Client: The target is a bacterial GCN5-related N-acetyltransferase.

Target sequence: MSAAVIESERLRLRCWEPRDRAVLHAHCRDPEVMAYIGPVLDEQQADELLARQHRYLQEHGFCFWAVERKRDGALLGFCGLKPGAPDTPIADDVEIGWRFGREYWGRGYAREAAAASLAWGWRTLDAARIVAITVMQNQRSWRLMERLGMHRVAGGDFDHPAVPDGSPLKRAILYAIDRPDEIPR

Starting minibinder: SKLERTVLRMLKKMPESDKEYLRREYERLKERFLARNGRTGNVTREERVELLHAAMYEMYYDLFI

The predicted pose of the binder on its target:
């Protein structure tokens, strides 16, 4: 059992382990999970996603963490922080993100993990704000951002340069949450 | 072209560690592209730009929610 980086009531957010690979691959091949993110991933692409998390951890001290449920050890998905993508309005920001297997939706897990990730970010990093992006069609995601206390940034919409022209996923909407005056424990 | 300008701008702003991953993904996509088209050797400049952009999509967009 790996030590948690972040703990919440029901969850451990931890470093990725070899045993997580199969579950991550299954989530990344599920078209409902990937509907507002991009194409489903093949094995090599999902392995590259994992490799990127290790690089982010080495370079920044954070990544999208594996989210393990305490009661049974199930891997629910991932949640955490990453650097903003280059050549975007958020390139200098810390970005929060999450992706959970469809069977775990509607149980408050994403909100719990994301709230814990924000609190960790405020305690650990110097960021003046933390941001999230999605597409307008992904109502589940931006409603969660609002429940976390994030606000839609006026004038913050942008065309994501990595997304192909003509894709319905091209136009990103931007949410942000400012560092609180006092850091919750 | 617009796509070429986007790709060049992204490359200029990309961290060096990300460029190594981009090169590997580009080569993988190039190999698959050539094989699917019954070709060997080089791709055209336009094809190279499109394959680089596709590799960037896999690197950056698939990490977002």
């Amino acid at each position: 059992m790996s030590a948690a980086v972040i703990e919440s009531e029901r969850l451990r957010l931890r470093c990725w382990e070899p045993r997580d690979r199969a579950v991550l691959h299954a989530h990344c091949r599920d078209p409902e999970v990937m509907a507002y993110i991009g194409p489903v991933l093949d094995e090599q692409q999902a392995d590259e996603l994992l490799a990127r998390q290790h690089r982010y951890l080495q370079e920044h001290g954070f990544c999208f963490w594996a989210v393990e449920r305490k009661r049974d050890g199930a891997l629910l998905g991932f949640c955490g922080l990453k650097p903003g993508a280059p050549d975007t309005p958020i390139a200098d920001d810390v970005e929060i993100g999450w992706r959970f297997g469809r069977e775990y939706w509607g149980r408050g897990y994403a909100r719990e993990a994301a709230a814990a990730s924000l609190a960790w970010g405020w305690r650990t990093l110097d960021a003046a704000r933390i941001v999230a992006i999605t597409v307008m069609q992904n109502q589940r995601s931006w409603r969660l951002m609002e429940r976390l206390g994030m606000h839609r940034v006026a004038g913050g919409d942008f065309d994501h340069p990595a997304v192909p022209d003509g894709s319905p996923l091209k136009r990103a909407i931007l949410y942000a949450i400012d560092r609180p005056d006092e850091i919750p424990r | 072209s617009k796509l070429e300008r986007t790709v060049l701008r992204m490359l200029k702003k990309m961290p060096e560690s990300d460029k190594e991953y981009l090169r590997r993904e580009y080569e993988r996509l190039k190999e698959r592209f050539l094989a699917r088209n019954g070709r060997t050797g080089n791709v055209t400049r336009e094809e190279r730009v499109e394959l680089l952009h596709a590799a960037m999509y896999e690197m950056y967009y698939d990490l977002f929610i």

Consultant: Every structure and effect on binding here is computed, with none measured by experiment.

Client: Is the binder's M59D mutant predicted to bind more tightly than the starting design?

Consultant: No, less tightly. In helix 3, the backbone of M59 hydrogen-bonds to the target's R52. Aspartate might seem a natural partner for arginine, but the mutant cannot be placed reliably on the target, so contacts don't explain the loss. M59 stays.

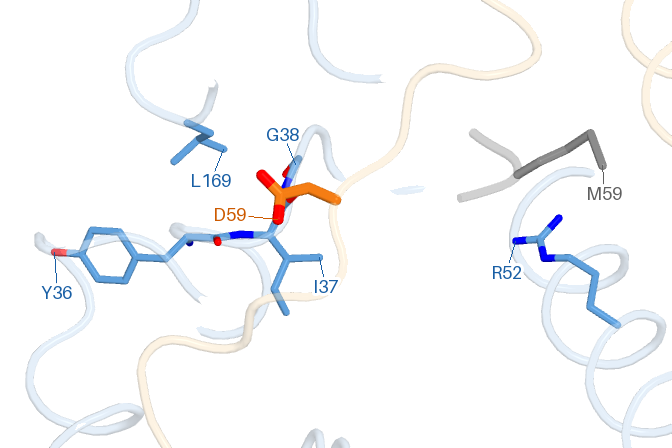
M59D laid onto the earlier pose near target Y36, I37 and R52, with the old side chain gray, the new one orange and target residues blue. Only one of the repeated predictions is pictured each time, with dashes for its possible hydrogen bonds; some don't hold up in repeat predictions, and the text doesn't count them.

Client: If L63S were made, would predicted binding suffer?

Consultant: No, it would actually improve. L63, in the binder's tail, rests against the target's K82, while serine touches both K82 and the target's F64. A smaller, polar side chain may let the tail settle more comfortably. L63S is carried forward.

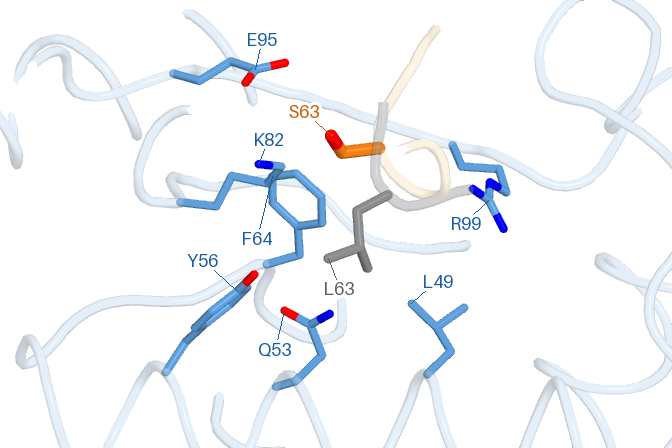
L63S beside target F64, K82 and R99.

Client: Is M59F+F64Y expected to bind worse than the best design so far?

Consultant: Yes, worse. Beforehand, the binder's M59 bonds through its backbone to target R52, and its F64 lies against target I133, T134 and V135. Both changes add bulk, but the mutant has no trustworthy pose and neither can be blamed alone. Both are dropped.

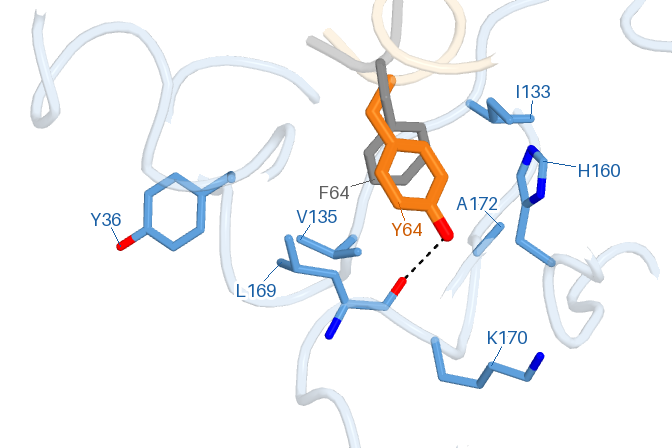
F64Y near target I133, V135 and H160.

Client: Going by the predictions, is E25V something I'd regret ordering?

Consultant: No, it improves modelled binding. E25, in helix 2, puts a negative charge near the target's E48. Valine is neutral and only grazes that residue, so relief of repulsion is the likely benefit. The binder's R28 also gains a salt bridge to E48, and its R32 a hydrogen bond to target Q44. E25V is kept.

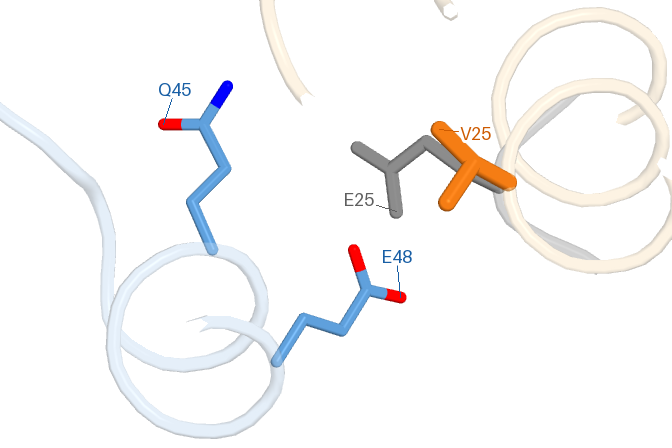
E25V opposite target Q45 and E48.

Client: What would you expect from K13R+I65M?

Consultant: Expect roughly unchanged binding. In helix 1, arginine preserves lysine's salt bridge to the target's D87. At the binder's tip, I65 touches target G97, W98 and M145, whereas methionine touches I37 and forms backbone hydrogen bonds with W98. That looks like an even trade, and neither change is adopted.

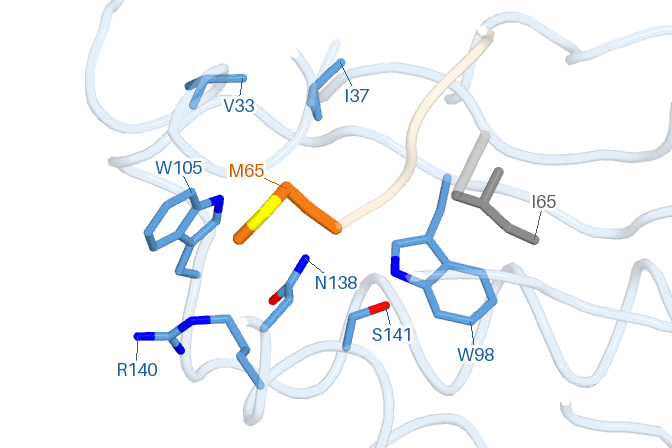
I65M near target I37, W98 and W105, with the old binder laid onto the new pose.

Client: Is H53K predicted to bind more tightly than the best design so far?

Consultant: No, far less tightly. From helix 3, H53 hydrogen-bonds to the backbone of target P161 and sits against A162. No dependable pose emerges with lysine. A long, charged chain is plausibly a poor substitute for a compact ring against this loop. H53 stays.

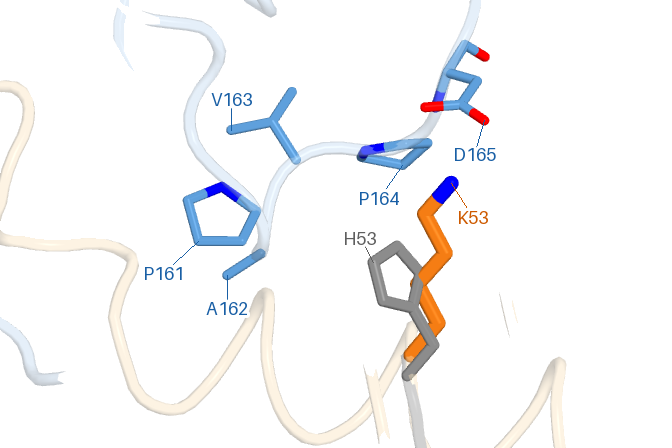
H53K beside target P161, A162 and V163.

Client: With R28E, would modelled binding suffer?

Consultant: Yes, it would. R28, in helix 2, touches the target's Q44 and forms a salt bridge with E48. Glutamate gains a hydrogen bond to Q44 but turns the attraction to E48 into a meeting of like charges, which probably outweighs that gain. The change is dropped.

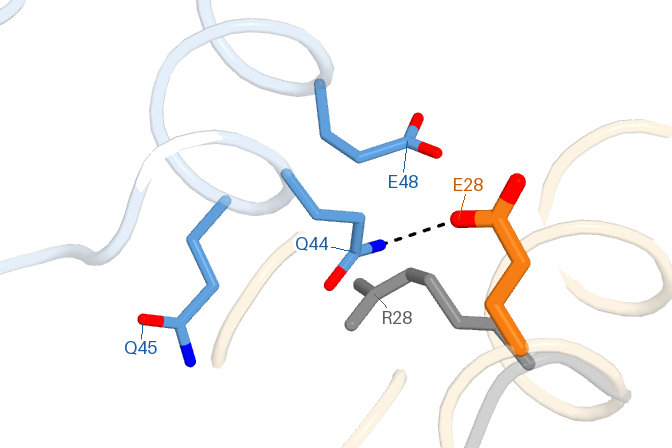
R28E facing target Q44, Q45 and E48.

Client: Is Y21D+R28Y expected to bind worse?

Consultant: No, far better. In helix 2, Y21 touches target R52 and bonds to the backbone of E48. Aspartate instead forms a salt bridge with target R55, despite lying near E48. At binder position 28, tyrosine gives up the bridge to E48 but lies across target D42, Q44 and Q45, hydrogen-bonding to D42. Meanwhile the binder's R24 takes over the pairing with E48. The credit can't be divided between the changes, and both are carried forward.

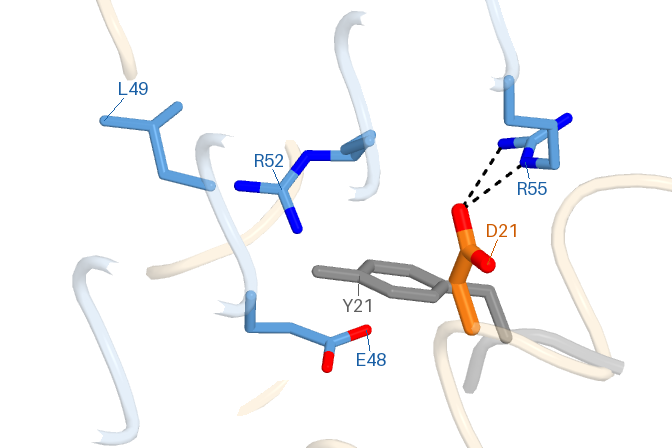
Y21D near target E48, R52 and R55.

Client: Would I regret ordering F64R?

Consultant: Not really; predicted binding is unchanged. The binder's F64 now nestles among target I37, F64, F78 and G97 to R99. Arginine instead meets target I133 and T134, with backbone hydrogen bonds to N138 and S141. The tail seems able to find an alternative resting place. The design keeps phenylalanine.

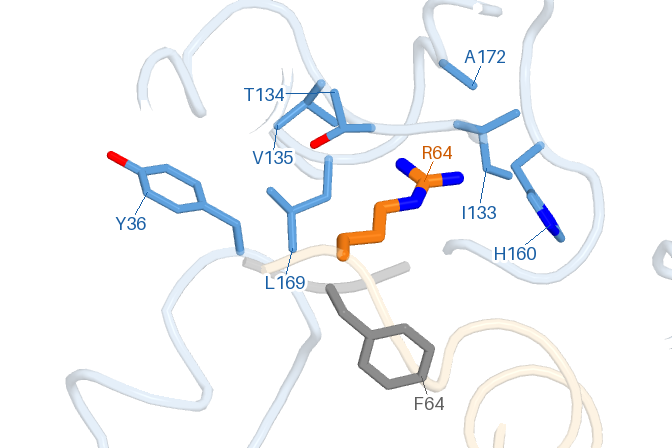
F64R near target I133, T134 and V135.

Client: What should I expect if Y57K is applied?

Consultant: Expect much weaker binding. Y57, in helix 3, spans two target loops, contacting P39 in one and A162, V163 and P164 in the other, and hydrogen-bonds to the backbone of I37. The lysine mutant's placement is uncertain, but a flexible, charged chain presumably can't replace that broad ring. Y57 stays.

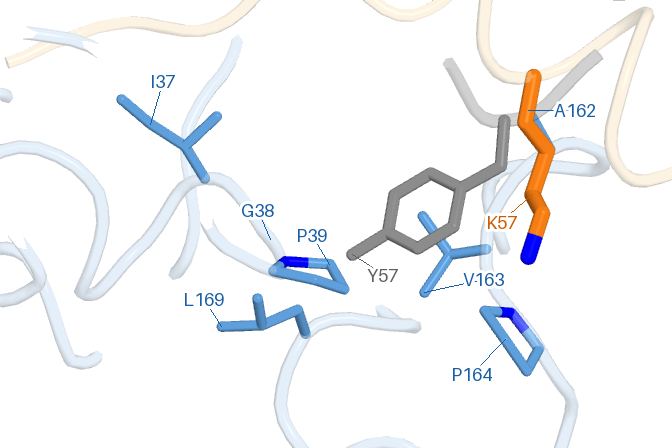
Y57K among target I37, P39, V163 and P164.

Client: Does S17V bind more tightly in the predictions?

Consultant: No, less tightly. S17, early in helix 2, hydrogen-bonds to target E59 and, through its backbone, to R55. Valine has no hydroxyl and only brushes those residues. Losing these polar contacts probably accounts for the decline, so serine is retained.

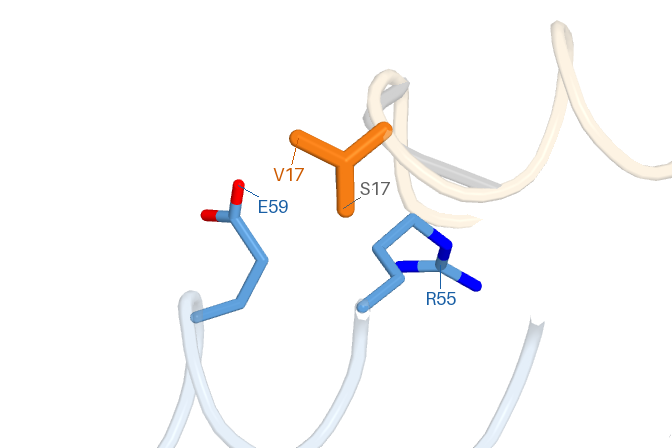
S17V beside target R55 and E59.

Client: If H53M+Y57W were made, would computed binding suffer?

Consultant: Yes, it would. Methionine still touches target A162 but loses histidine's hydrogen bond to P161. Tryptophan keeps tyrosine's contacts and adds target G38. The missing bond is a reasonable suspect, though the larger ring could also carry a cost. Neither change is kept.

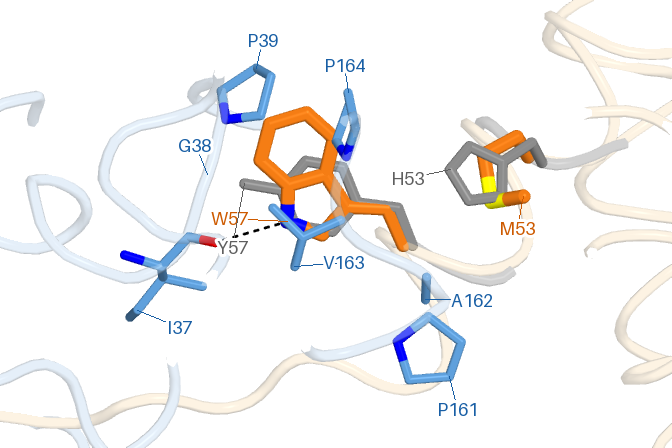
H53M+Y57W against target G38, P39, P161 and A162.

Client: Is F64T predicted to bind worse?

Consultant: No, about equally. Threonine loses most of the ring's packing, keeping target I37, but adds hydrogen bonds with target W98 and N138. These bonds, all involving backbone atoms, may compensate. The best design so far stays as it is.

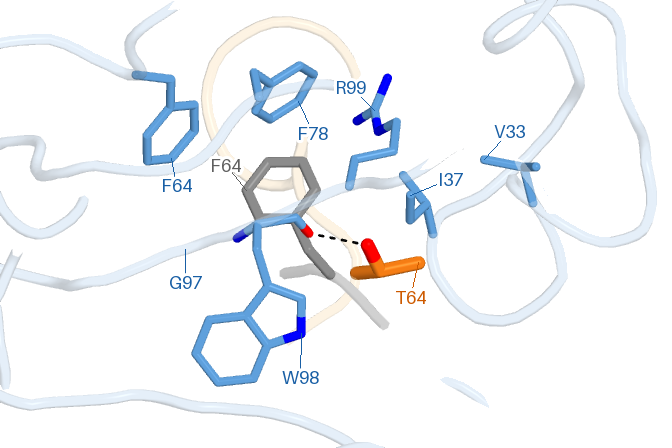
Binder F64T near target I37, F64, F78 and W98.

Client: Is E58Q+I65S an order I'd regret?

Consultant: Not really; modelled binding is unchanged. In helix 3, glutamine maintains glutamate's hydrogen bond to target Q45. At the tip, serine loses isoleucine's contact with target W105, but still bonds to W98 and adds a hydrogen bond to the backbone of F100. A hydrophobic last residue appears optional. Neither change is adopted.

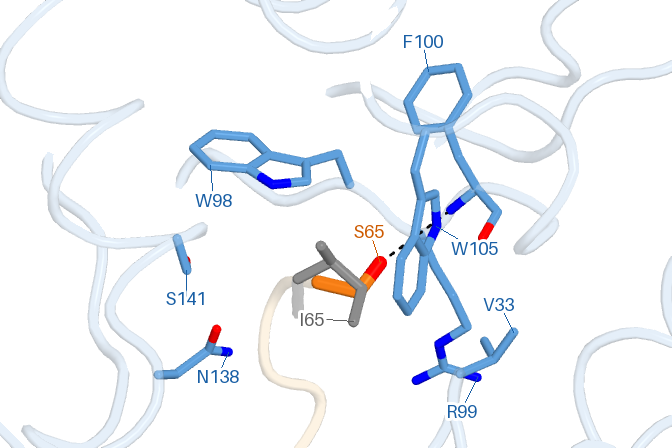
I65S beside target W98, F100 and W105.

Client: What would you expect with D62S?

Consultant: Expect about the same binding. D62, in the tail, forms a salt bridge with target K82. Serine gives that up and bonds through its backbone to target R99, which suggests the bridge is replaceable. D62 remains.

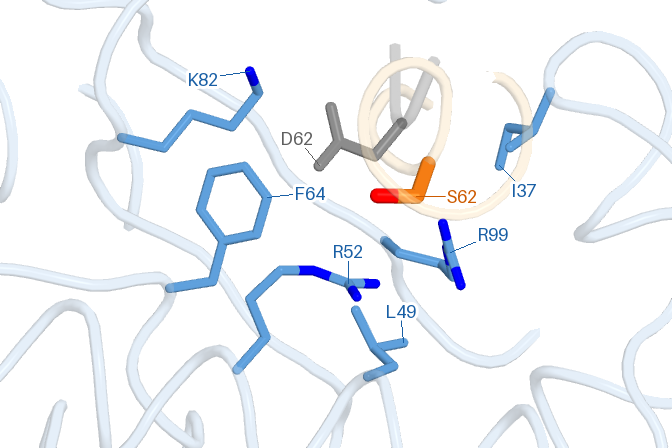
D62S near target R52, K82 and R99.

Client: Is R9H+Y57Q predicted to bind more tightly than the best design so far?

Consultant: No, far less tightly. In helix 1, histidine loses R9's salt bridge to target D87, and the binder's K13 loses its bridge too. Glutamine at 57 still reaches target A162 and P164 but lets go of I37, P39 and V163. Losing the ring would fit the Y57K result, although either change could contribute. Both are dropped.

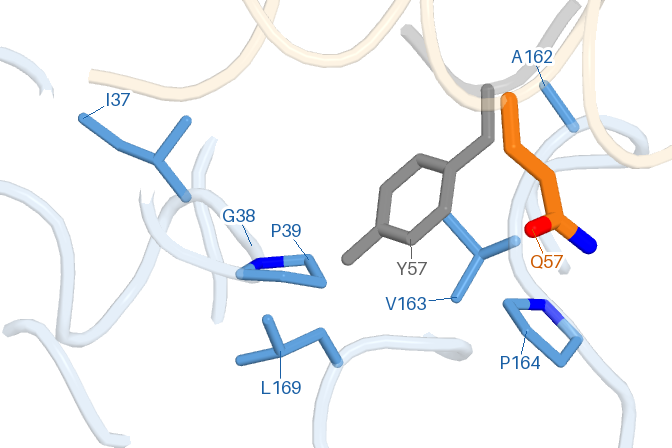
Y57Q among target I37, P39, A162 and P164.

Client: Would predicted binding suffer with E58Q alone?

Consultant: No, it would hold steady. Both side chains touch and hydrogen-bond to the target's Q45, so the negative charge seems unnecessary with this neutral partner. E58 stays.

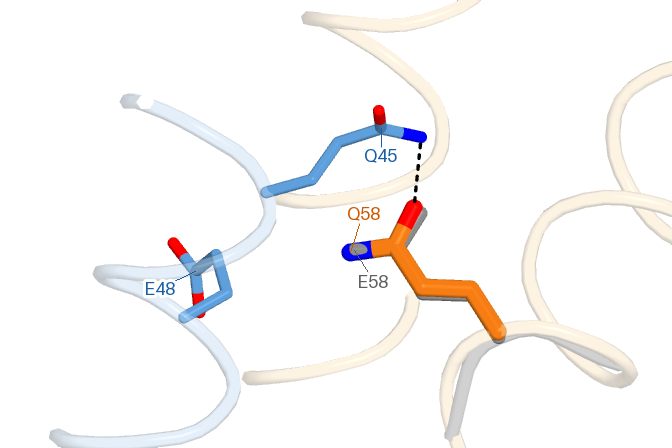
E58Q beside target Q45 and E48.

Client: Is D62R expected to bind worse?

Consultant: No, about equally. Reversing the charge removes the salt bridge to target K82, but arginine reaches target I37 and P39, hydrogen-bonds to the backbones of P39 and V40, and bonds through its own backbone to R99. Those contacts may offset the loss. The change isn't adopted.

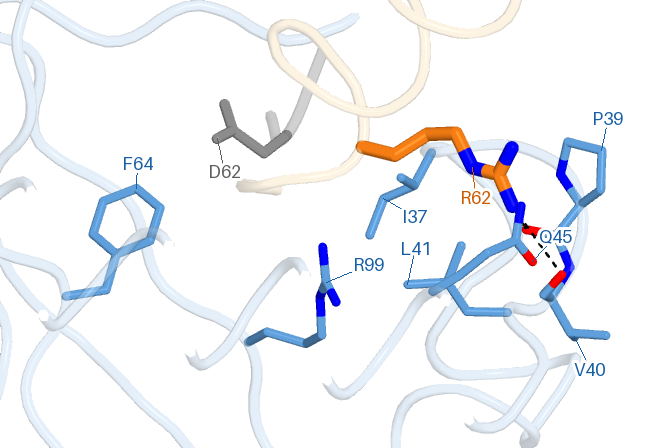
D62R near target I37, P39, V40 and R99.

Client: Which design comes out best overall?

Consultant: The one carrying Y21D+E25V+R28Y+L63S, which is predicted to bind far better than the start and has a confidently modelled interface.

Its sequence: SKLERTVLRMLKKMPESDKEDLRRVYEYLKERFLARNGRTGNVTREERVELLHAAMYEMYYDSFI

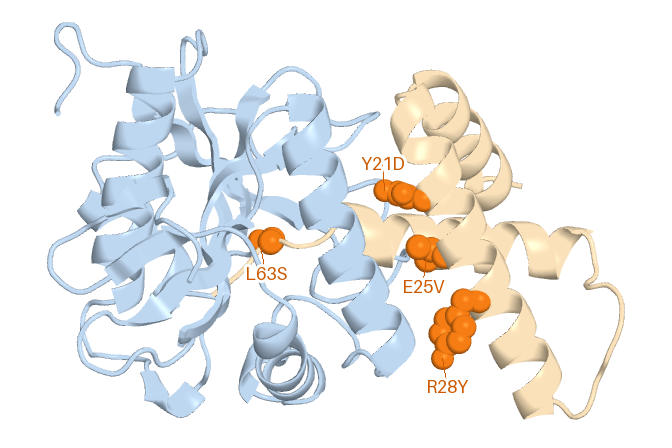
The whole final complex, with the target pale blue, the binder pale orange and the side chains of Y21D, E25V, R28Y and L63S as orange spheres.

Client: So what does this target want from a binder?

Consultant: In helix 3, the predictions favor rings that both pack and hydrogen-bond to target backbone: histidine at 53 against the target's P161 and A162, and tyrosine at 57 between that loop and the one bearing I37 and P39. Lysine at either position is very costly, and every mutant that alters them fares worse. Methionine is preferred over aspartate at 59, for unclear reasons.

Along helix 2, they favor matching the target's local charges. That means serine at 17 for target E59, and neutral valine at 25 near E48. Aspartate at 21 for target R55 and tyrosine at 28 over D42, Q44 and Q45 are favored as a pair, with the binder's R24 bridging to E48. Avoid glutamate at 25 or 28. In helix 1, positive side chains at 9 and 13 pair with target D87 and look worth keeping, though no mutant isolates their contribution.

Elsewhere the predictions allow more freedom. Binder position 58 accepts glutamate or glutamine. In the tail, serine is favored over leucine at 63, while 62, 64 and 65 tolerate quite different side chains, apparently by finding other contacts, with no predicted gain in binding.